# Fitting a nanobody to the helical face of a Sel1 repeat protein

The site on this Sel1 repeat family protein from Spirochaetaceae poses two chemical problems at once. Its helices expose leucines, a methionine, a valine and a tryptophan, which call for a close-fitting nonpolar cover. Beside them lies an asparagine-rich turn, whose polar groups need new hydrogen-bond partners if a binder displaces their water.

Target sequence: MVDNNKKKTIFNIIPEEGFIKIPKTGSVVVSSGDRVVLVRKANELMNKKDYNGAKRIYLAIEYSAGLIRLGDYYENNGNTLEALKMYKAAKAQAKLENISKKMADVLRVWLKS

Starting nanobody (VHH): QVQLQESGGGLVQAGGSLRLSCAASGSNSSFFAMGWYRQAPGKLRELVAAIILDGLIIYADSVKGRFTISRDNAKNTVYLQMNSLKAEDTAVYYCNALLLTGSDVEDYWGQGTQVTVSS

The two are predicted to dock like this:
Amino acid sequence: MVDNNKKKTIFNIIPEEGFIKIPKTGSVVVSSGDRVVLVRKANELMNKKDYNGAKRIYLAIEYSAGLIRLGDYYENNGNTLEALKMYKAAKAQAKLENISKKMADVLRVWLKS
Amino acid sequence: QVQLQESGGGLVQAGGSLRLSCAASGSNSSFFAMGWYRQAPGKLRELVAAIILDGLIIYADSVKGRFTISRDNAKNTVYLQMNSLKAEDTAVYYCNALLLTGSDVEDYWGQGTQVTVSS
Repeated sequence: MVDNNKKKTIFNIIPEEGFIKIPKTGSVVVSSGDRVVLVRKANELMNKKDYNGAKRIYLAIEYSAGLIRLGDYYENNGNTLEALKMYKAAKAQAKLENISKKMADVLRVWLKS
Repeated sequence: QVQLQESGGGLVQAGGSLRLSCAASGSNSSFFAMGWYRQAPGKLRELVAAIILDGLIIYADSVKGRFTISRDNAKNTVYLQMNSLKAEDTAVYYCNALLLTGSDVEDYWGQGTQVTVSS
């Protein structure tokens, strides 16, 4: 068995009840090499339409491009709340402003009808 | 195909209570907004109460403190608890739901349920 300090894989870091509990600033830090592996895995999950799996990874590593991709999926599929959560997590200010304006415009018309 | 089904309307004495239900079928998506409108004969349709997004609630001034809107997300169902009913609450009550999909807005209406408040 190899030394855990030298051979620890990213999947050994992910908790068994679910991955995506790696603290942003905790004692367990995702290396840039491990980050690349996780991004690739999450992108594979997206391509397989495992959106929940991809979301958990993208949130854990704060991968903005992936979170925006998920937000766009949720918005186009009528899940406005989840889209908002993804765009907020991505800090995608332009996306947040656009969806907020759309919601406000819809509400303004709807409440006057 | 999305369908909204109201229930719980009827005849009730002033001061009484009714609970309306609206069950949505034919959609797996969460609605952007769900709520209740009402229309009395010869009057314009008016908003009564709505739940928007993750739980923002709006009431018409005429029903605040008397009516309570609630939602069961697992059943895609919205409820209107109407207490201290008055003759002026007599109307057909319509369930309404909005779905936002990309650039589209889909607006769904129930058939309506009659509420009649007698003196």

All structures and outcomes here are computed rather than measured, so read every effect on binding as a prediction. Numbering runs sequentially along each chain, not by an antibody scheme.

At the start, binder residues Ala33, Tyr37, Ala50, Ile52, Asn96 and Leu98 surround target Trp110. Binder Phe32 and Leu53 cover the neighboring hydrophobic surface, while the CDR1 and CDR3 loops reach the polar turn. Each variant is built on the running best and compared with it.

## I52M and I58P

Together, these CDR2 mutations are predicted to be very harmful. Binder Ile52 originally rests against target Leu107 and Trp110, and binder Ile58 against target Leu111. The variant cannot be placed reliably, so its contacts are unknown. Methionine is more flexible than isoleucine and proline can disrupt a strand, so either could be responsible.

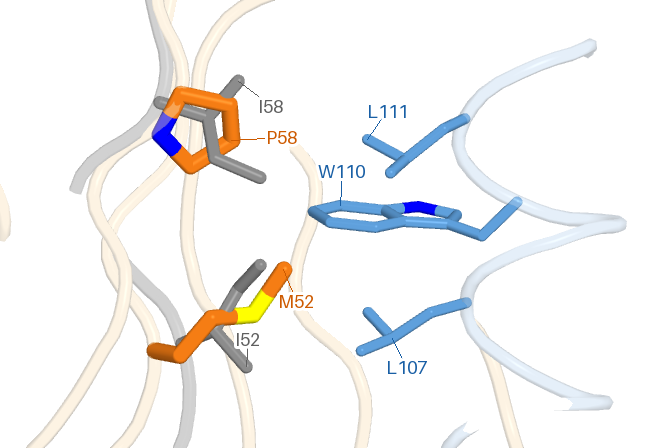
I52M and I58P laid onto the earlier pose near target Leu107, Trp110 and Leu111, with old side chains gray, new ones orange and target residues blue. Each close-up shows one of several predicted models, with close polar atoms joined by dashes; some don't hold up in repeat predictions, and the text doesn't count them.

## V105I

With V105I in CDR3, the modelled interaction gets weaker. Binder Val105 meets target Val106, whereas the isoleucine variant has no dependable pose. The chemistry hardly changes, which suggests there is little room for an extra carbon.

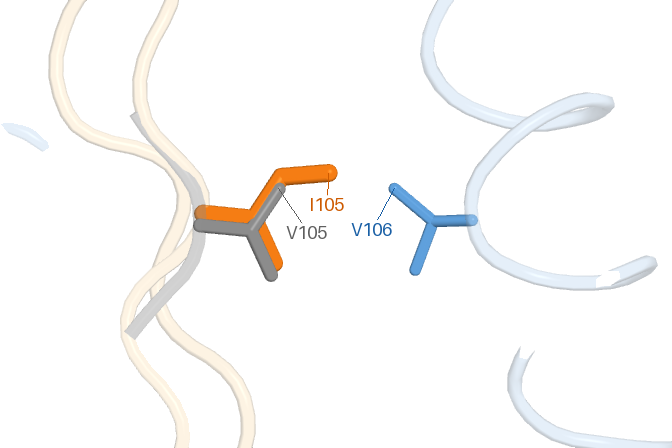
V105I beside target Val106.

## N96I and L100V

This CDR3 pair is predicted to be harmful. Binder Asn96 both touches and hydrogen-bonds to target Trp110, and binder Leu100 contacts target Val106. The new arrangement is uncertain, but isoleucine cannot form a side-chain hydrogen bond, and valine has less reach than leucine.

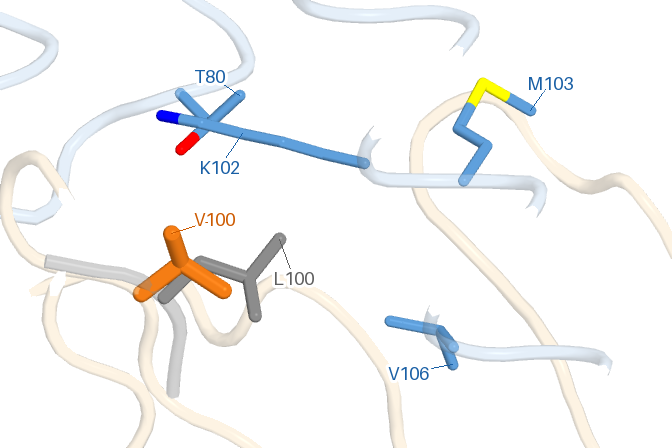
L100V with target Thr80, Lys102, Met103 and Val106.

## S29R, D54P and G102D

Combining S29R, D54P and G102D, one in each CDR, makes the modelled interaction much weaker. Beforehand, binder Ser29 bonds to the backbone of target Asn77, binder Asp54 lies against target Leu81, and the backbone of binder Gly102 bonds to target Glu75 and Lys102. No trustworthy pose emerges, and the effects of bulk, charge and backbone restriction cannot be separated.

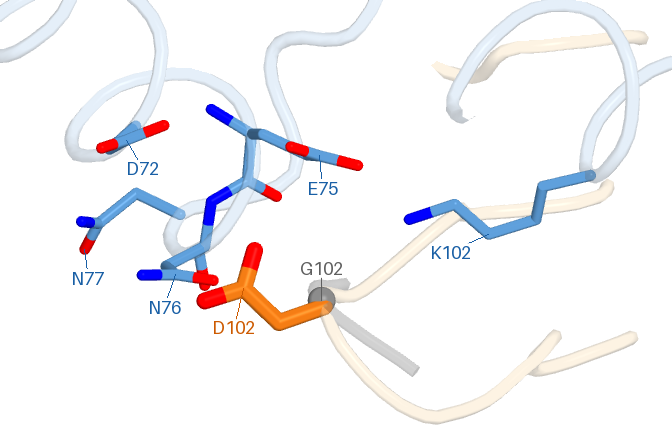
G102D laid onto the earlier pose, near target Glu75, Asn76, Asn77 and Lys102.

## L53I, D54E and L100I

L53I and D54E in CDR2, with L100I in CDR3, are predicted to be harmful as a set. Binder Leu53 normally spans target Thr80, Leu81, Leu84 and Met103, while the other two positions touch target Leu81 and Val106. The variant's placement is unresolved. Isoleucine branches closer to the backbone than leucine and may fit these surfaces less well, though the longer glutamate could also contribute.

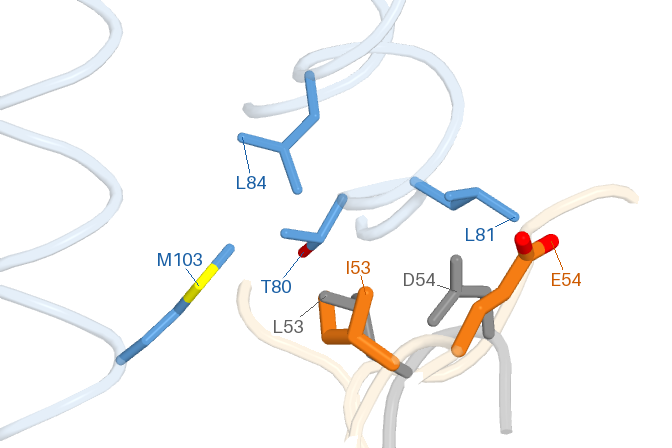
L53I and D54E with target Thr80, Leu81, Leu84 and Met103.

## L99R

The modelled interaction gets stronger with L99R in CDR3, and this variant replaces the starting design as the running best. Arginine lies against target Gly78 just as leucine does, while binder Ser29 loses its hydrogen bond to target Asn77. These contacts do not explain the gain. Possibly a long side chain with a charged tip suits this polar edge better.

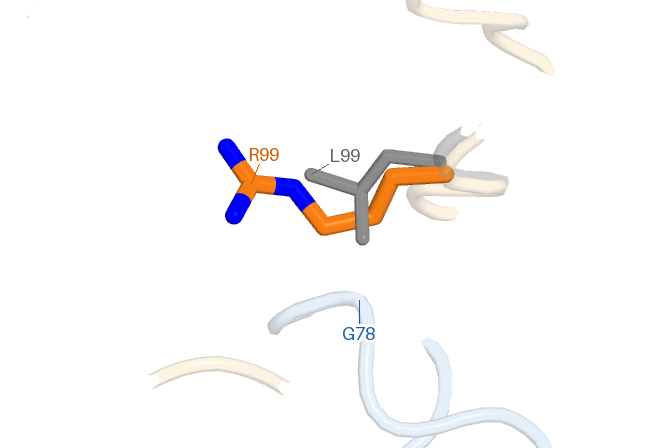
L99R beside target Gly78, with the old binder laid onto the new pose.

## F32T, M34I and L100S

F32T and M34I in CDR1, joined by L100S in CDR3, are predicted to do substantial harm. In the running best, binder Phe32 covers target Thr80, Met103 and Leu107, and binder Leu100 covers target Met103 and Val106. Binder Met34 only grazes target Trp110. The new contacts cannot be read with confidence, but small polar replacements would plausibly strip away hydrophobic cover.

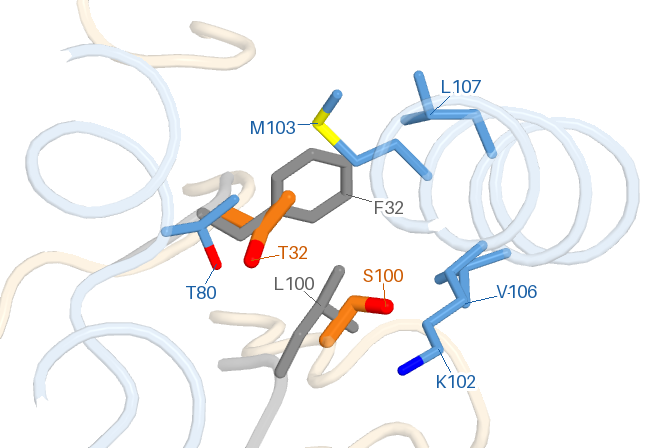
F32T and L100S laid onto the earlier pose, near target Thr80, Met103, Val106 and Leu107.

## A50L and L98G

Pairing A50L in CDR2 with L98G in CDR3 weakens the modelled interaction. Both positions face target Trp110: Leu50 keeps that contact, but Gly98 scarcely reaches it. Binder Asp107 now touches the tryptophan, while binder Ile52 loses its contact with it and binder Asn96 its hydrogen bond. Shifting bulk around this pocket appears to spoil its fit.

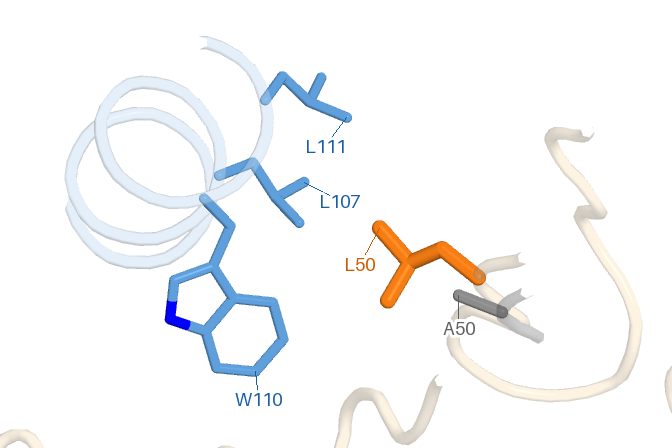
A50L with target Leu107, Trp110 and Leu111.

## D54T

On its own, D54T in CDR2 is predicted to be harmful. Aspartate rests on target Leu81, whereas threonine merely brushes target Met103. The adjacent binder Leu53 comes away from target Leu84 and Met103, a loss that probably outweighs the new contact between binder Ser29 and target Asn79.

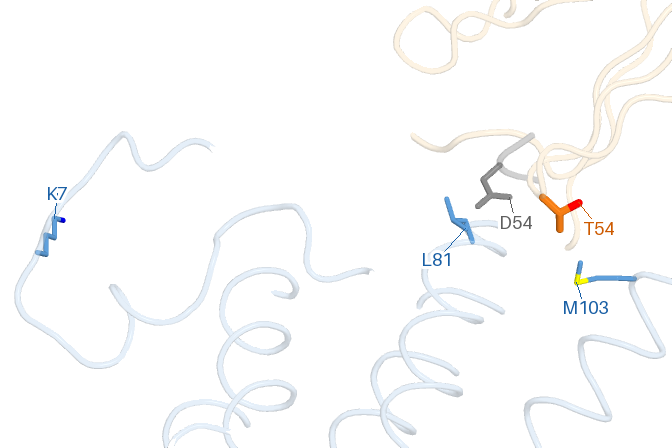
D54T with target Lys7, Leu81 and Met103.

## S30V and L100F

The modelled interaction becomes far weaker with S30V in CDR1 and L100F in CDR3. Valine lacks the hydroxyl of binder Ser30, which hydrogen-bonds to target Asn79, and phenylalanine may crowd target Met103 and Val106, where leucine fits. Without a reliable pose, both explanations remain tentative.

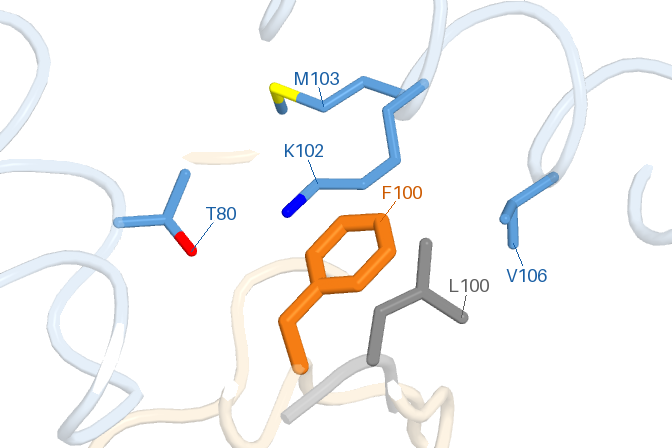
L100F with target Thr80, Lys102, Met103 and Val106.

## S30N

S30N in CDR1 is predicted to be harmless, leaving the interaction essentially unchanged. The hydrogen bond to target Asn79 gives way to a packing contact with the same residue, apparently an even trade. The running best keeps serine.

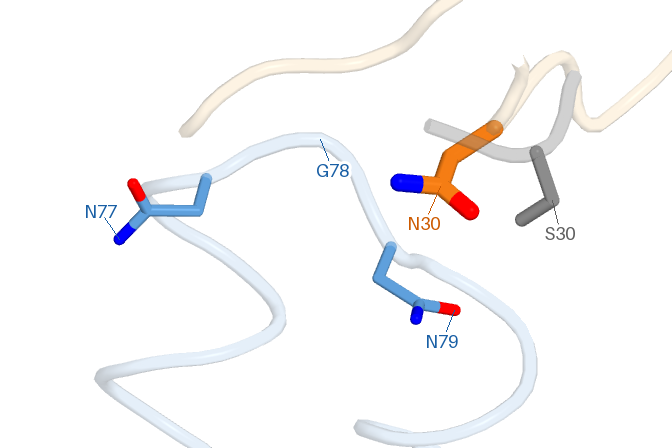
S30N beside target Asn77, Gly78 and Asn79.

## L98M, L100Y and G102P

These CDR3 mutations are jointly predicted to be very harmful. The original leucines cover target Trp110, Met103 and Val106, and binder Gly102 bonds backbone to backbone with target Glu75. Where the variant sits is unclear. Proline removes a backbone NH and stiffens the loop, but the bulky tyrosine or flexible methionine may share the blame.

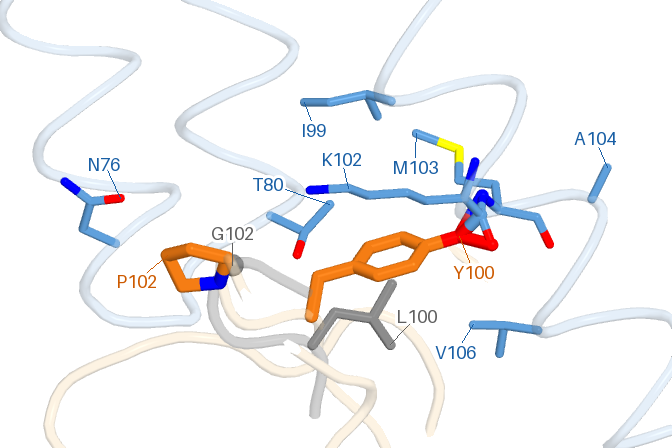
L100Y and G102P near target Asn76, Thr80, Lys102, Met103 and Val106.

## S29N, S30N and D107N

S29N and S30N in CDR1, with D107N in CDR3, are predicted to be helpful, and all three join the running best. Binder position 29 gives up a faint contact with target Asn77, position 30 trades its hydrogen bond for packing against target Asn79, and position 107 still has no stable contact.

The unmutated binder Asn28, however, gains a hydrogen bond to the backbone of target Asn77, so the benefit may come from a resettled loop. Since S30N alone is neutral, the gain probably needs at least one of its companions.

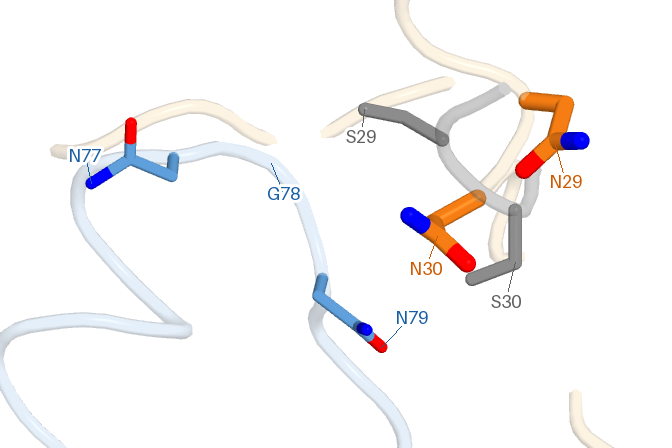
S30N and S29N with target Asn77, Gly78 and Asn79.

## F32L and G55Q

With F32L in CDR1 and G55Q in CDR2, the modelled interaction gets stronger, and both are carried forward. Binder Leu32 retains target Thr80, Met103 and Leu107 but lets go of Val106. Binder Gln55 lightly touches target Leu81, where glycine has no steady contact.

Elsewhere, binder Leu98 picks up target Val106, binder Leu53 reaches target Thr80, and Arg45 in the binder framework bonds to the backbone of target Ser113. The smaller leucine may let the surfaces settle closer, although neither mutation is tested alone.

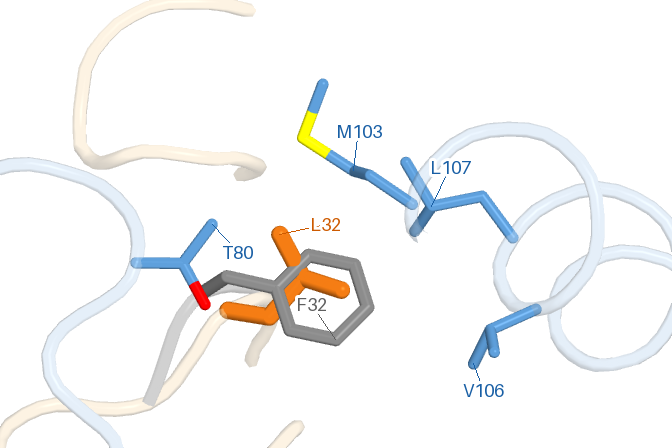
F32L with target Thr80, Met103, Val106 and Leu107.

## G102A

G102A in CDR3 makes the modelled interaction much weaker. Alanine keeps glycine's backbone hydrogen bonds to target Glu75 and Lys102 and adds packing against target Glu75 and Asn76. Binder Leu56 also reaches target Ile13, and the backbone of binder Leu100 bonds to target Thr80. The contacts therefore do not explain the loss. The loop may need a backbone shape that glycine adopts more easily.

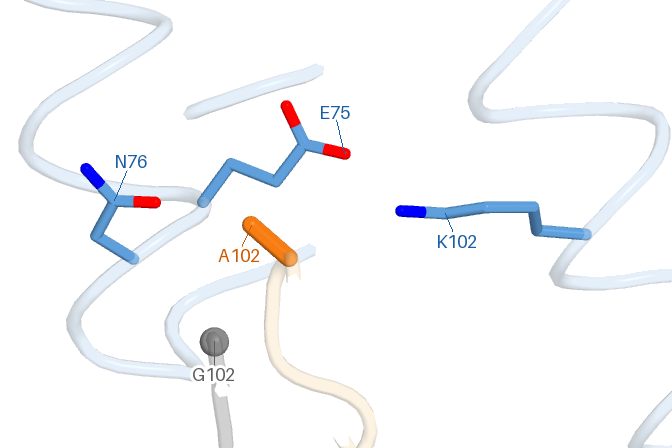
G102A with target Glu75, Asn76 and Lys102.

## D54Q and G102A

This combination is predicted to be harmful. Binder Gln54 settles against target Leu81, which aspartate now only skims. Binder Ala102 again contacts target Glu75 and Asn76, but its bond to target Lys102 disappears, as does the one from binder Arg45 to target Ser113. The penalty is smaller than for G102A alone, so glutamine may partly compensate.

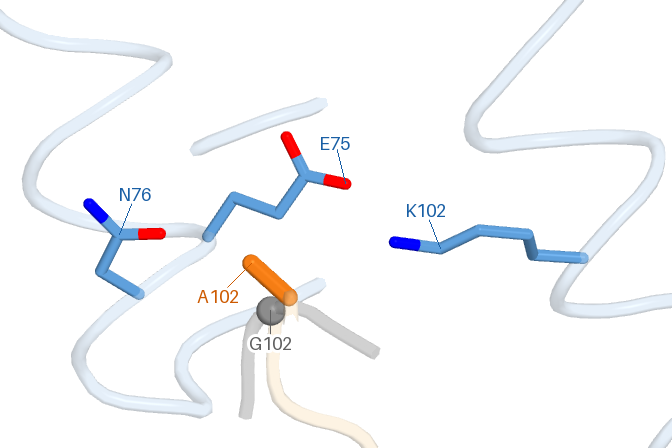
G102A near target Glu75, Asn76 and Lys102, with the old binder laid onto the new pose.

## N28I, D54Q and G102A

When N28I in CDR1 accompanies D54Q and G102A, the modelled interaction is far weaker than in the running best. Binder Gln54 and Ala102 make the same contacts as in the previous variant. Binder Ile28 loses asparagine's bond to target Asn77, and binder Leu32 leaves target Thr80, which points to an added cost from N28I.

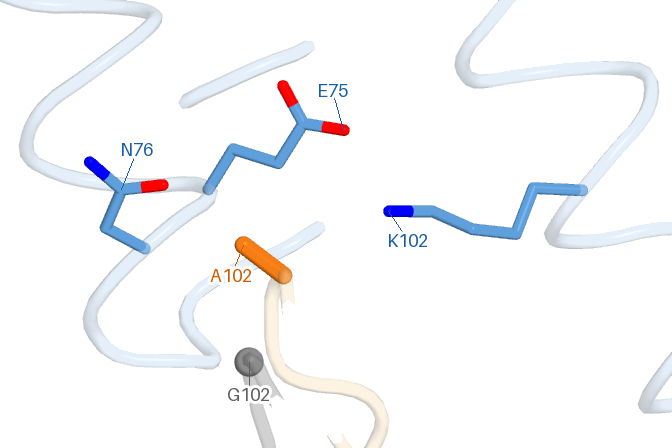
G102A in the triple variant, with target Glu75, Asn76 and Lys102.

## N28I

By itself, N28I is predicted to be very harmful. The hydrogen bond to the backbone of target Asn77 vanishes, and isoleucine finds no lasting contact. Binder Asn30 gains target Gly78, but binder Leu32 loses target Thr80 and binder Arg45 loses target Ser113. The asparagine thus seems to help position the binder well beyond its own contact.

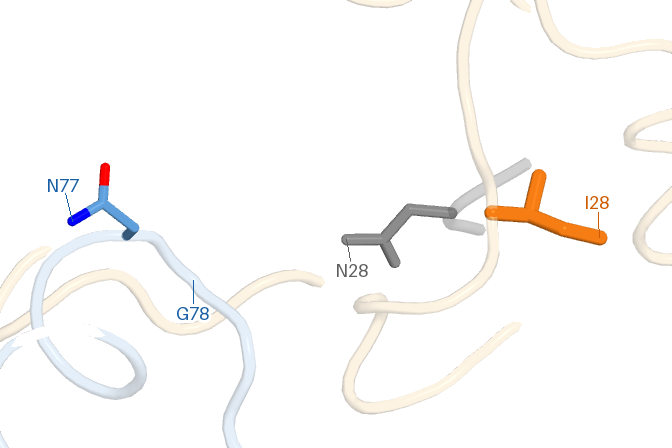
N28I beside target Asn77 and Gly78.

## G102A and E106Y

The modelled interaction gets much weaker with these two CDR3 mutations. Binder position 106 has no stable target contact as either glutamate or tyrosine. Binder Ala102 keeps the backbone bonds and presses on target Glu75 and Asn76, and binder Leu56 reaches target Ile13. Meanwhile, binder Arg45 and Arg99 lose target Ser113 and Gly78, respectively. Given its effect alone, G102A is the likely cause.

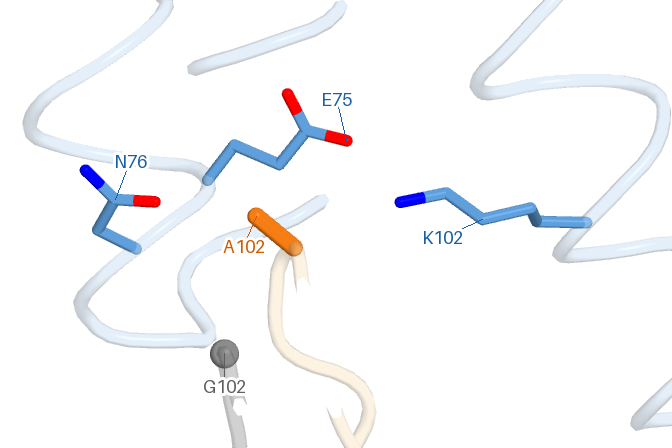
G102A alongside target Glu75, Asn76 and Lys102.

## The design with S29N, S30N, F32L, G55Q, L99R and D107N

The overall best carries these six mutations. Its interface is modelled with confidence, and its predicted interaction is much stronger than that of the starting design.

Final sequence: QVQLQESGGGLVQAGGSLRLSCAASGSNNNFLAMGWYRQAPGKLRELVAAIILDQLIIYADSVKGRFTISRDNAKNTVYLQMNSLKAEDTAVYYCNALRLTGSDVENYWGQGTQVTVSS

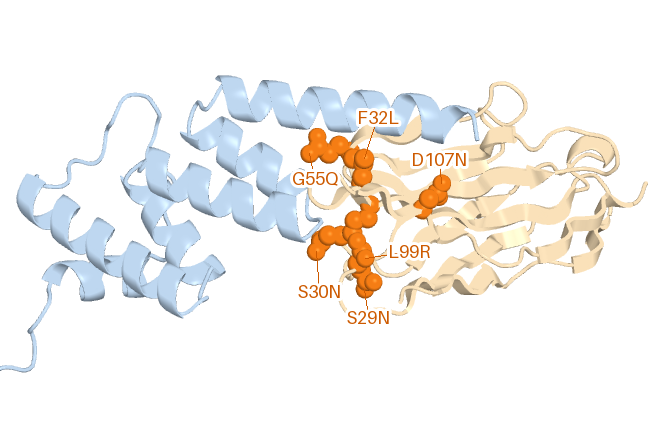
The final complex, with the target pale blue, the binder pale orange and side chains that differ from the start as orange spheres.

## What this target wants from a binder

The predictions favor a snug pocket for target Trp110, built from small binder residues Ala33 and Ala50, nonpolar Leu98, and hydrogen-bonding Tyr37 and Asn96. Over the rest of the helical surface, they favor aliphatic side chains: binder Leu32, Ile52, Leu53, Ile58, Leu100 and Val105. Shape appears to matter, since even V105I is unfavorable. Every replacement of binder Leu100 also loses ground, though always alongside other mutations.

At the polar turn, the clearest preferences are binder Asn28, bonded to the backbone of target Asn77, and binder Gly102, bonded through its own backbone to target Glu75 and Lys102. Arginine is favored over leucine at binder position 99, and either serine or asparagine serves at position 30.

The predictions argue against isoleucine at binder position 28, threonine at 54, even a methyl group at 102, and redistributing bulk around target Trp110. Extra contacts alone are a poor guide here, because G102A adds them while sharply weakening the modelled interaction.